Biochemist: What are the two sequences?

The target is acylphosphatase: MPGKSRVHVRVYGRVQGVFFRAFIKSVAEELGITGWVRNVEDGSVEIVAEGEEESLQKLIAEARKGPPLAFVERIEVEWDEYRGEFTNFQIKKRSFS

The starting minibinder has 64 residues: QFRKESETPADVREANRLAREKLKEQRGKPKTKLQKRYFRLARKYVKQEDAFRASKLLYLLMKA

In silico complex, binder last:
Amino acid sequence: MPGKSRVHVRVYGRVQGVFFRAFIKSVAEELGITGWVRNVEDGSVEIVAEGEEESLQKLIAEARKGPPLAFVERIEVEWDEYRGEFTNFQIKKRSFS
Amino acid sequence: QFRKESETPADVREANRLAREKLKEQRGKPKTKLQKRYFRLARKYVKQEDAFRASKLLYLLMKA
Repeated sequence: MPGKSRVHVRVYGRVQGVFFRAFIKSVAEELGITGWVRNVEDGSVEIVAEGEEESLQKLIAEARKGPPLAFVERIEVEWDEYRGEFTNFQIKKRSFS
Repeated sequence: QFRKESETPADVREANRLAREKLKEQRGKPKTKLQKRYFRLARKYVKQEDAFRASKLLYLLMKA
């Protein structure tokens, strides 16, 4: 799909317990981005997102800033080709073993 | 063992502490009329220990 892309993002810092996932969902929905966000057991936040490349760049910029109570130390971004995997943007539940 | 997405009491206390700190940082800054309105609302939610709504109002304040 021309103009569409996929990104996998990992956000490190004080990013859990600060409403990061709700923040990302709100930004993604406003930008027409599909995918999901979740808390990871190592304390990071993980995002998988698909949409227009320009919109994904904006989502990444917002994730780098974080919501007001967060402190983002590091962000990892990996770009991939669009797959059309998602129809909405969801918050995924934290996994446990 | 099954867990909901709800915050633990310790998580709630920490979020409220962070909201109070962020509100304090914003108190000393010059503000437009719109920013003053967001600040007053954020302060209200901080006093109610509603960190989620406080965070949303702090976001609006910082973006305005």

Where do they meet?

Structural biologist: Mostly at hydrophobic residues in the target's loops. Helices 2 and 4 of the binder surround target F19, P68 and L69, and also reach target R14 and F23. All structures and binding changes here are computed, not measured, and reflect how a structure prediction model rates each variant's interface.

Biochemist: What happens with the binder substitutions R3E and E7M?

Structural biologist: They are predicted to be beneficial, and both carry forward. Neither original residue has a lasting target contact. Now loop residue M7 rests against target G17 and F19, while E3 in helix 1 grazes target F19 and A22. Methionine plausibly covers this nonpolar surface better than glutamate, though either substitution could contribute.

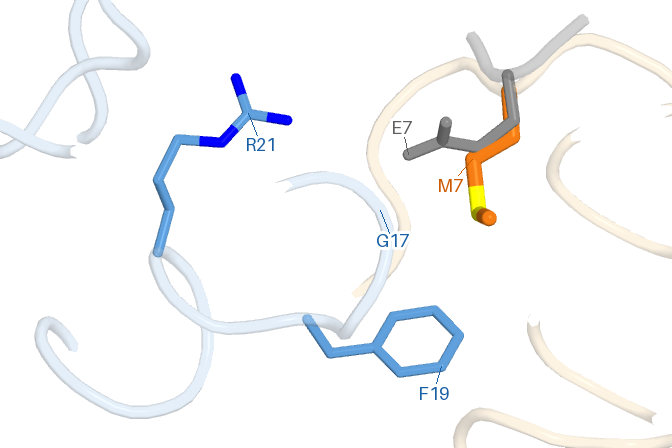
E7M beside target G17, F19 and R21, with the old side chain gray, the new one orange and target residues blue. The close-ups each come from a single predicted structure, whose polar contacts are dashed; the description keeps to bonds found in a majority of the models.

Biochemist: And M7I with S55A?

Structural biologist: Predicted affinity falls sharply against the best design so far, so neither is kept. Binder M7 covers target G17 and F19, and S55 in helix 4 meets target F19 and L69. The variant cannot be placed reliably, leaving its contacts unknown.

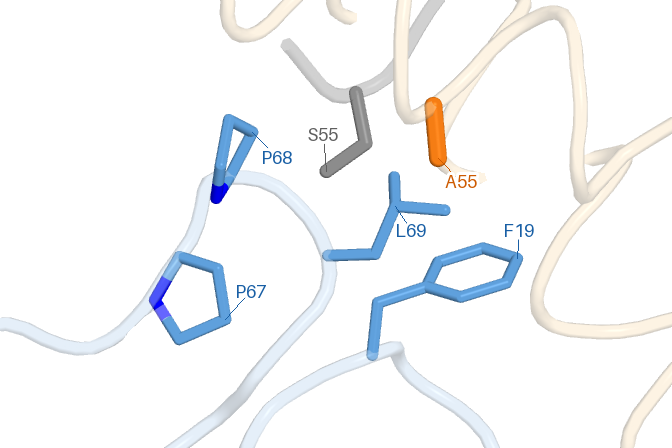
S55A with target F19, P67, P68 and L69.

Biochemist: What about K22L and S55I?

Structural biologist: They are predicted to be strongly deleterious, with no dependable binding geometry. Binder K22 in helix 2 normally lies against target P68, near the surface S55 touches. Greater hydrophobicity apparently does not ensure a fit here.

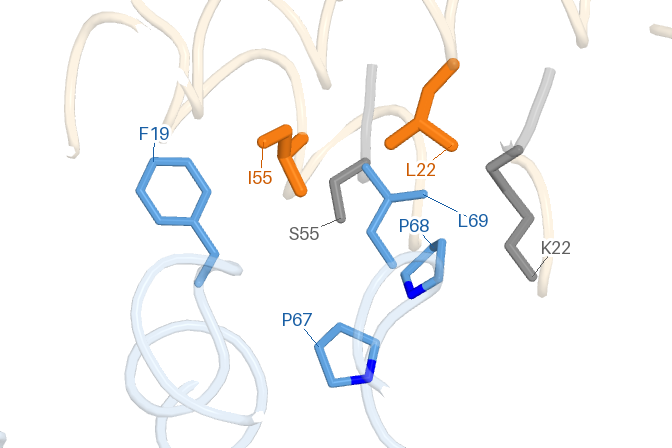
S55I and K22L with target F19, P67, P68 and L69.

Biochemist: How do A51K and M62I fare?

Structural biologist: They are predicted to destabilize the complex greatly, and its arrangement becomes uncertain. In helix 4, binder A51 touches target F19, and M62 touches target P68. A long, charged lysine may crowd the ring, or branched isoleucine may fit the proline poorly.

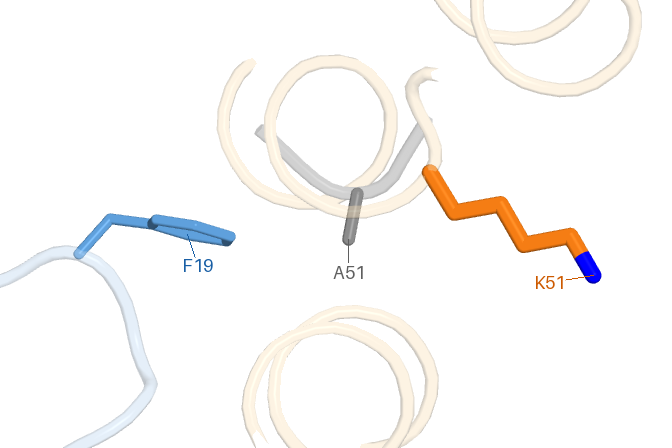
A51K near target F19, laid onto the earlier design's pose.

Biochemist: What follows from E5Y and M7D?

Structural biologist: A large fall in predicted affinity. Binder position 5, in helix 1, trades its salt bridge with target R21 for packing against A22, and D7 loses methionine's hold on target G17 and F19. Those losses probably outweigh a new salt bridge from binder K63 to target E62, especially as K63 also approaches the target's like-charged K65.

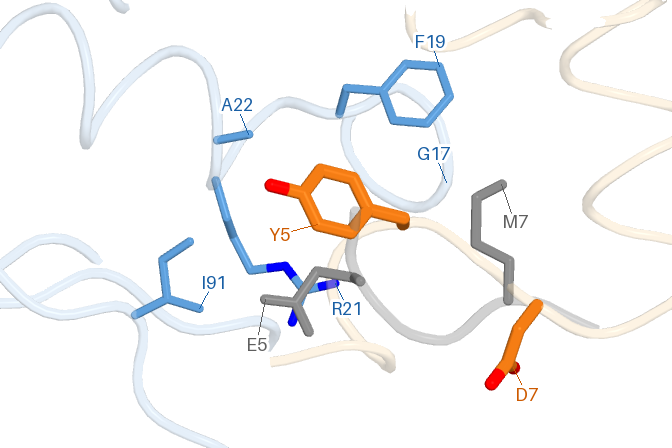
E5Y and M7D with target G17, F19, R21, A22 and I91.

Biochemist: And E5Y paired with A15W?

Structural biologist: That pair is predicted to be highly deleterious, and no trustworthy placement emerges. Tyrosine lacks the charge that pairs with target R21. Tryptophan may also be too bulky where binder A15, in helix 2, meets target F19.

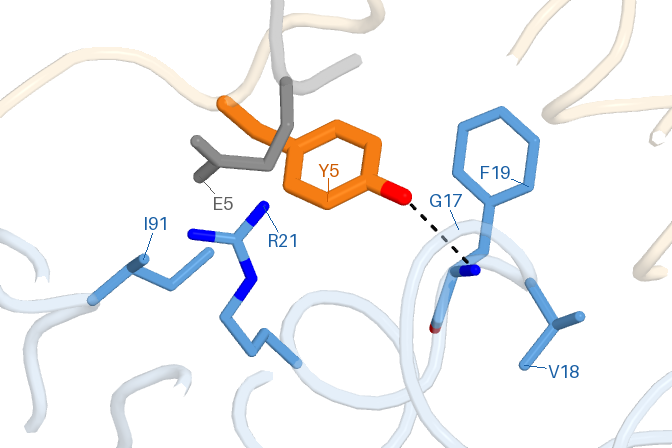
E5Y with target G17, V18, F19, R21 and I91.

Biochemist: What do Q1S and K4M do?

Structural biologist: Predicted affinity rises, and both join the best design so far. Binder position 1 makes no steady contact either way, but M4 in helix 1 packs against target F19, which K4 does not. Binder E3 now also packs against F19 and hydrogen-bonds to the target backbone at F19 and F20. This suggests a better-seated helix, without isolating either substitution.

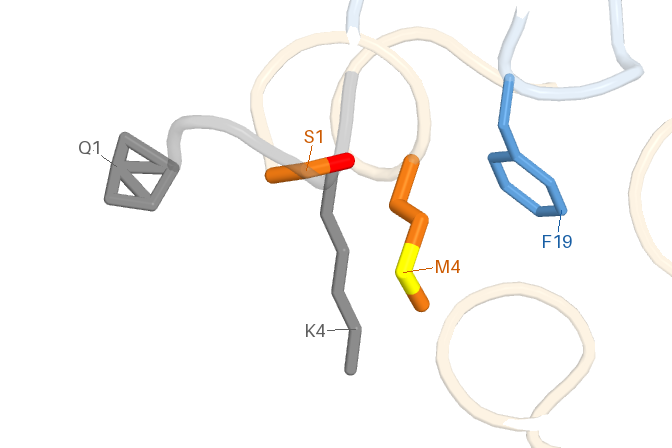
K4M and Q1S with target F19.

Biochemist: The next step is L18E with A19S. What is the result?

Structural biologist: It is predicted to destabilize the complex severely, leaving the binder's position unclear. Both original helix 2 residues contact target L69, and L18 also lies along target R14. Polar replacements probably suit that leucine poorly, even though glutamate could in principle pair with arginine.

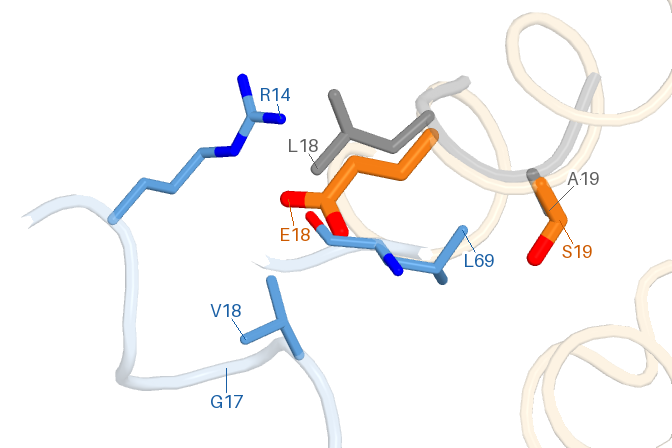
L18E and A19S laid onto the earlier design's pose, with target R14, G17, V18 and L69.

Biochemist: How about M7Q and K24R?

Structural biologist: Predicted affinity drops steeply. Binder Q7 only brushes target F19 and loses G17, while position 24 in helix 2 stays out of contact. Binder E3 loses its packing and hydrogen bond with F19, and binder F2 leaves target I91. Glutamine is about methionine's size, so nonpolar character likely matters.

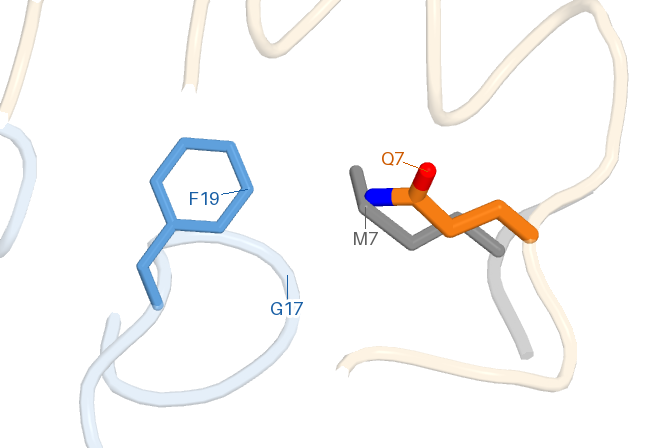
M7Q with target G17 and F19.

Biochemist: And M7Y with K22R?

Structural biologist: These are predicted to be strongly deleterious, with no reliable complex to inspect. A rigid ring may not follow target G17 and F19 as flexible methionine does, though arginine could also disturb the contact with target P68.

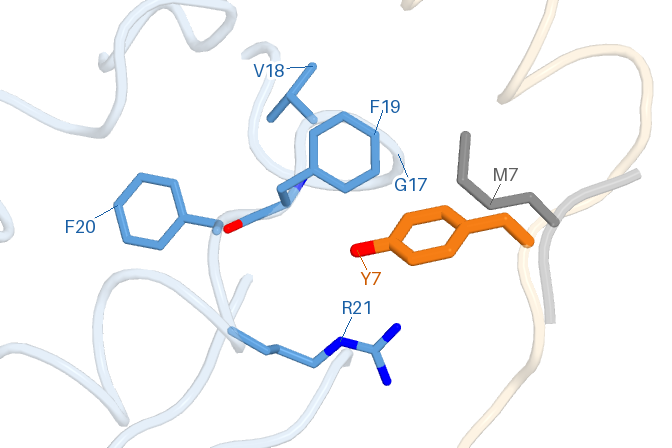
M7Y laid onto the earlier design's pose, with target G17, V18, F19, F20 and R21.

Biochemist: What comes of A51W and Y59H?

Structural biologist: Predicted affinity falls a long way, and the docking is uncertain. Binder Y59 in helix 4 spans target F23 and P68, which the smaller, more polar histidine may cover less well. Tryptophan may also crowd target F19.

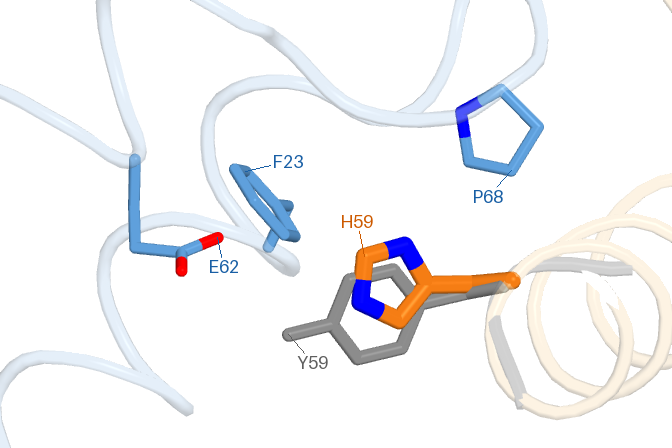
Y59H laid onto the earlier design's pose, with target F23, E62 and P68.

Biochemist: What about S6D and L60K?

Structural biologist: They are predicted to stabilize the complex, and both are kept. In helix 1, binder S6 only skims target R21, whereas D6 forms a salt bridge with it. Position 60 in helix 4 has no stable contact before or after. The charge pair is a plausible but unisolated cause, and the gain comes despite binder R17 nearing target R14.

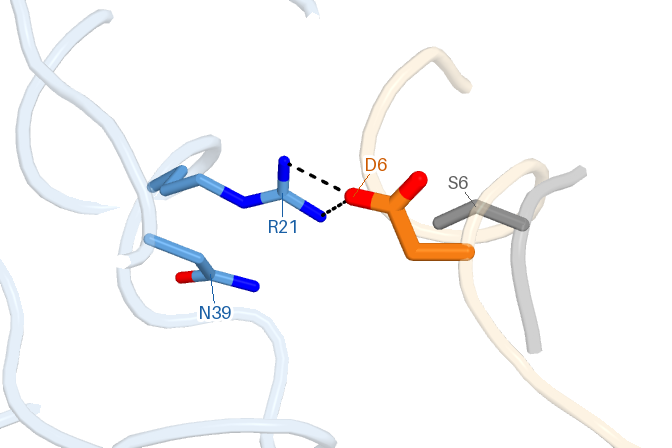
S6D with target R21 and N39.

Biochemist: How do S55N and L57M compare with that design?

Structural biologist: They are predicted to be markedly deleterious. Binder N55 still touches target F19 and L69, position 57 in helix 4 remains out of contact, and binder D6 adds packing against target R21. The contacts do not explain this loss.

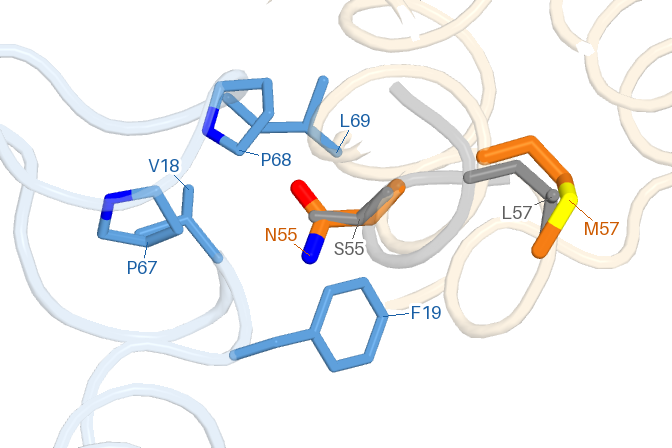
S55N and L57M with target V18, F19, P67, P68 and L69.

Biochemist: And A51W with S55V?

Structural biologist: This step is predicted to destabilize the complex greatly, and gives no credible pose. Both small binder residues sit against target F19, with S55 also meeting L69, so the replacements may not fit.

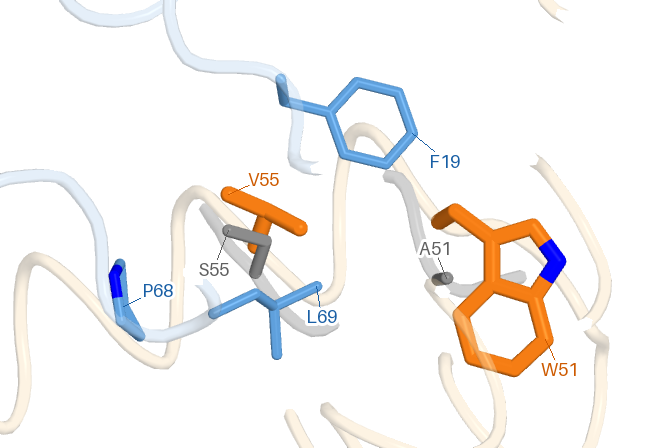
S55V and A51W with target F19, P68 and L69.

Biochemist: What happens with A19D and L58V?

Structural biologist: Predicted affinity plunges, and the new contacts cannot be assigned. Aspartate would put a charge where binder A19 meets target L69. In helix 4, valine may be too short to preserve L58's contact with target P68.

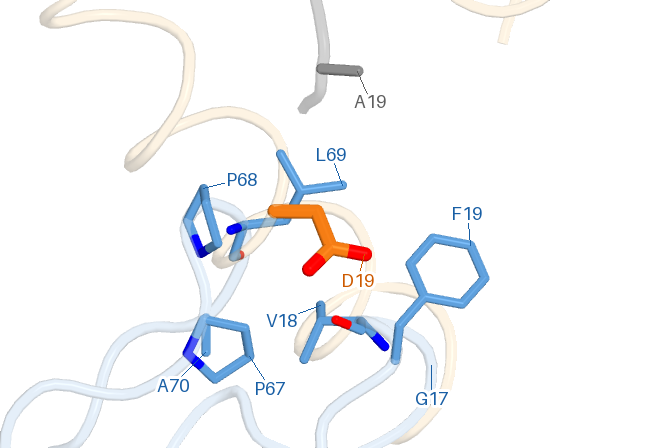
A19D laid onto the earlier design's pose, with target residues including F19, P68 and L69.

Biochemist: And E5D with A15D?

Structural biologist: They are predicted to be severely deleterious, with no settled placement. In the best design so far, binder E5 forms a salt bridge with target K93, which aspartate may struggle to reach. D15 would press a carboxylate against target F19, a likely poor replacement for alanine's methyl group.

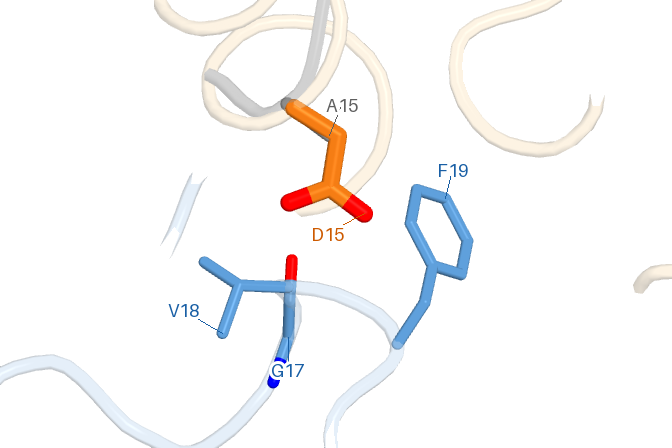
A15D laid onto the earlier design's pose, with target G17, V18 and F19.

Biochemist: What do S55A and Y59F do?

Structural biologist: Predicted affinity falls sharply. Binder A55 keeps target L69 but loses F19, while F59 keeps target F23 and P68 but loses tyrosine's hydrogen bond to E62. The salt bridge from binder E3 to target R21 also disappears, as does binder R17's unfavorable approach to target R14. Each substitution removes just a hydroxyl, suggesting that at least one of these groups matters.

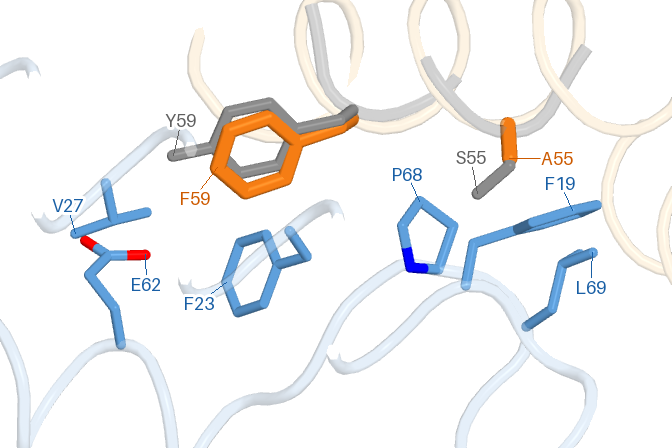
Y59F and S55A with target F19, F23, V27, E62, P68 and L69.

Biochemist: How about D6W and A51M?

Structural biologist: They are predicted to destabilize the complex strongly, leaving its geometry unresolved. Tryptophan removes the charge that pairs with target R21, and methionine may be too large against target F19.

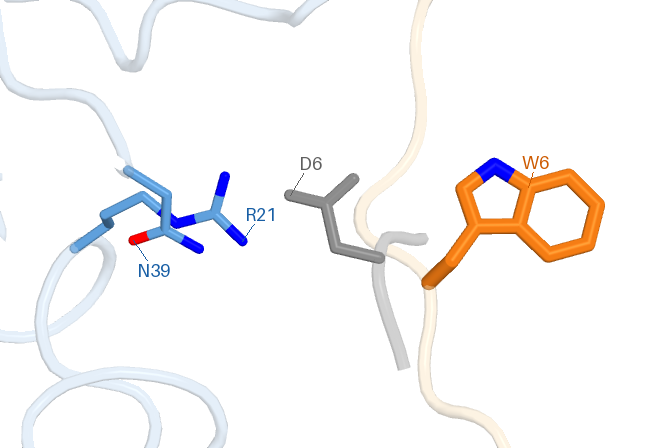
D6W laid onto the earlier design's pose, with target R21 and N39.

Biochemist: Which design ranks best overall?

Structural biologist: The one carrying Q1S, R3E, K4M, S6D, E7M and L60K, whose predicted affinity is far above the start's.

Its sequence is: SFEMEDMTPADVREANRLAREKLKEQRGKPKTKLQKRYFRLARKYVKQEDAFRASKLLYKLMKA

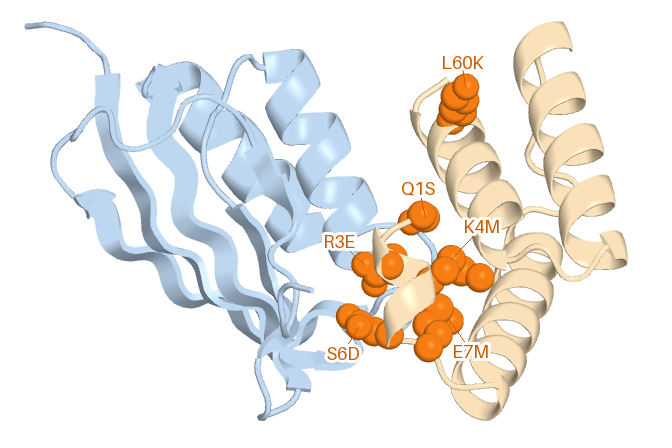
The whole final complex, with the target pale blue, the binder pale orange and side chains that differ from the start as orange spheres.

Biochemist: So what does this target want from a binder?

Structural biologist: The predictions favor enclosing target F19 with flexible, nonpolar M4 and M7, aromatic F52, and small A15, A51 and S55. Target P68 and L69 are covered by binder L18, A19, K22, L58 and M62, while binder Y59 offers a ring to target F23 and P68 and a hydroxyl to E62. They also favor an acidic helix 1, with E3 and D6 pairing with target R21, E5 pairing with target K93, and E3 hydrogen-bonding to the target backbone.

They disfavor bulk or charge at binder positions 15 and 51, polar residues at 18 and 19, and every tested replacement of M7 or S55. Because the substitutions come in pairs, each single-position preference remains an inference.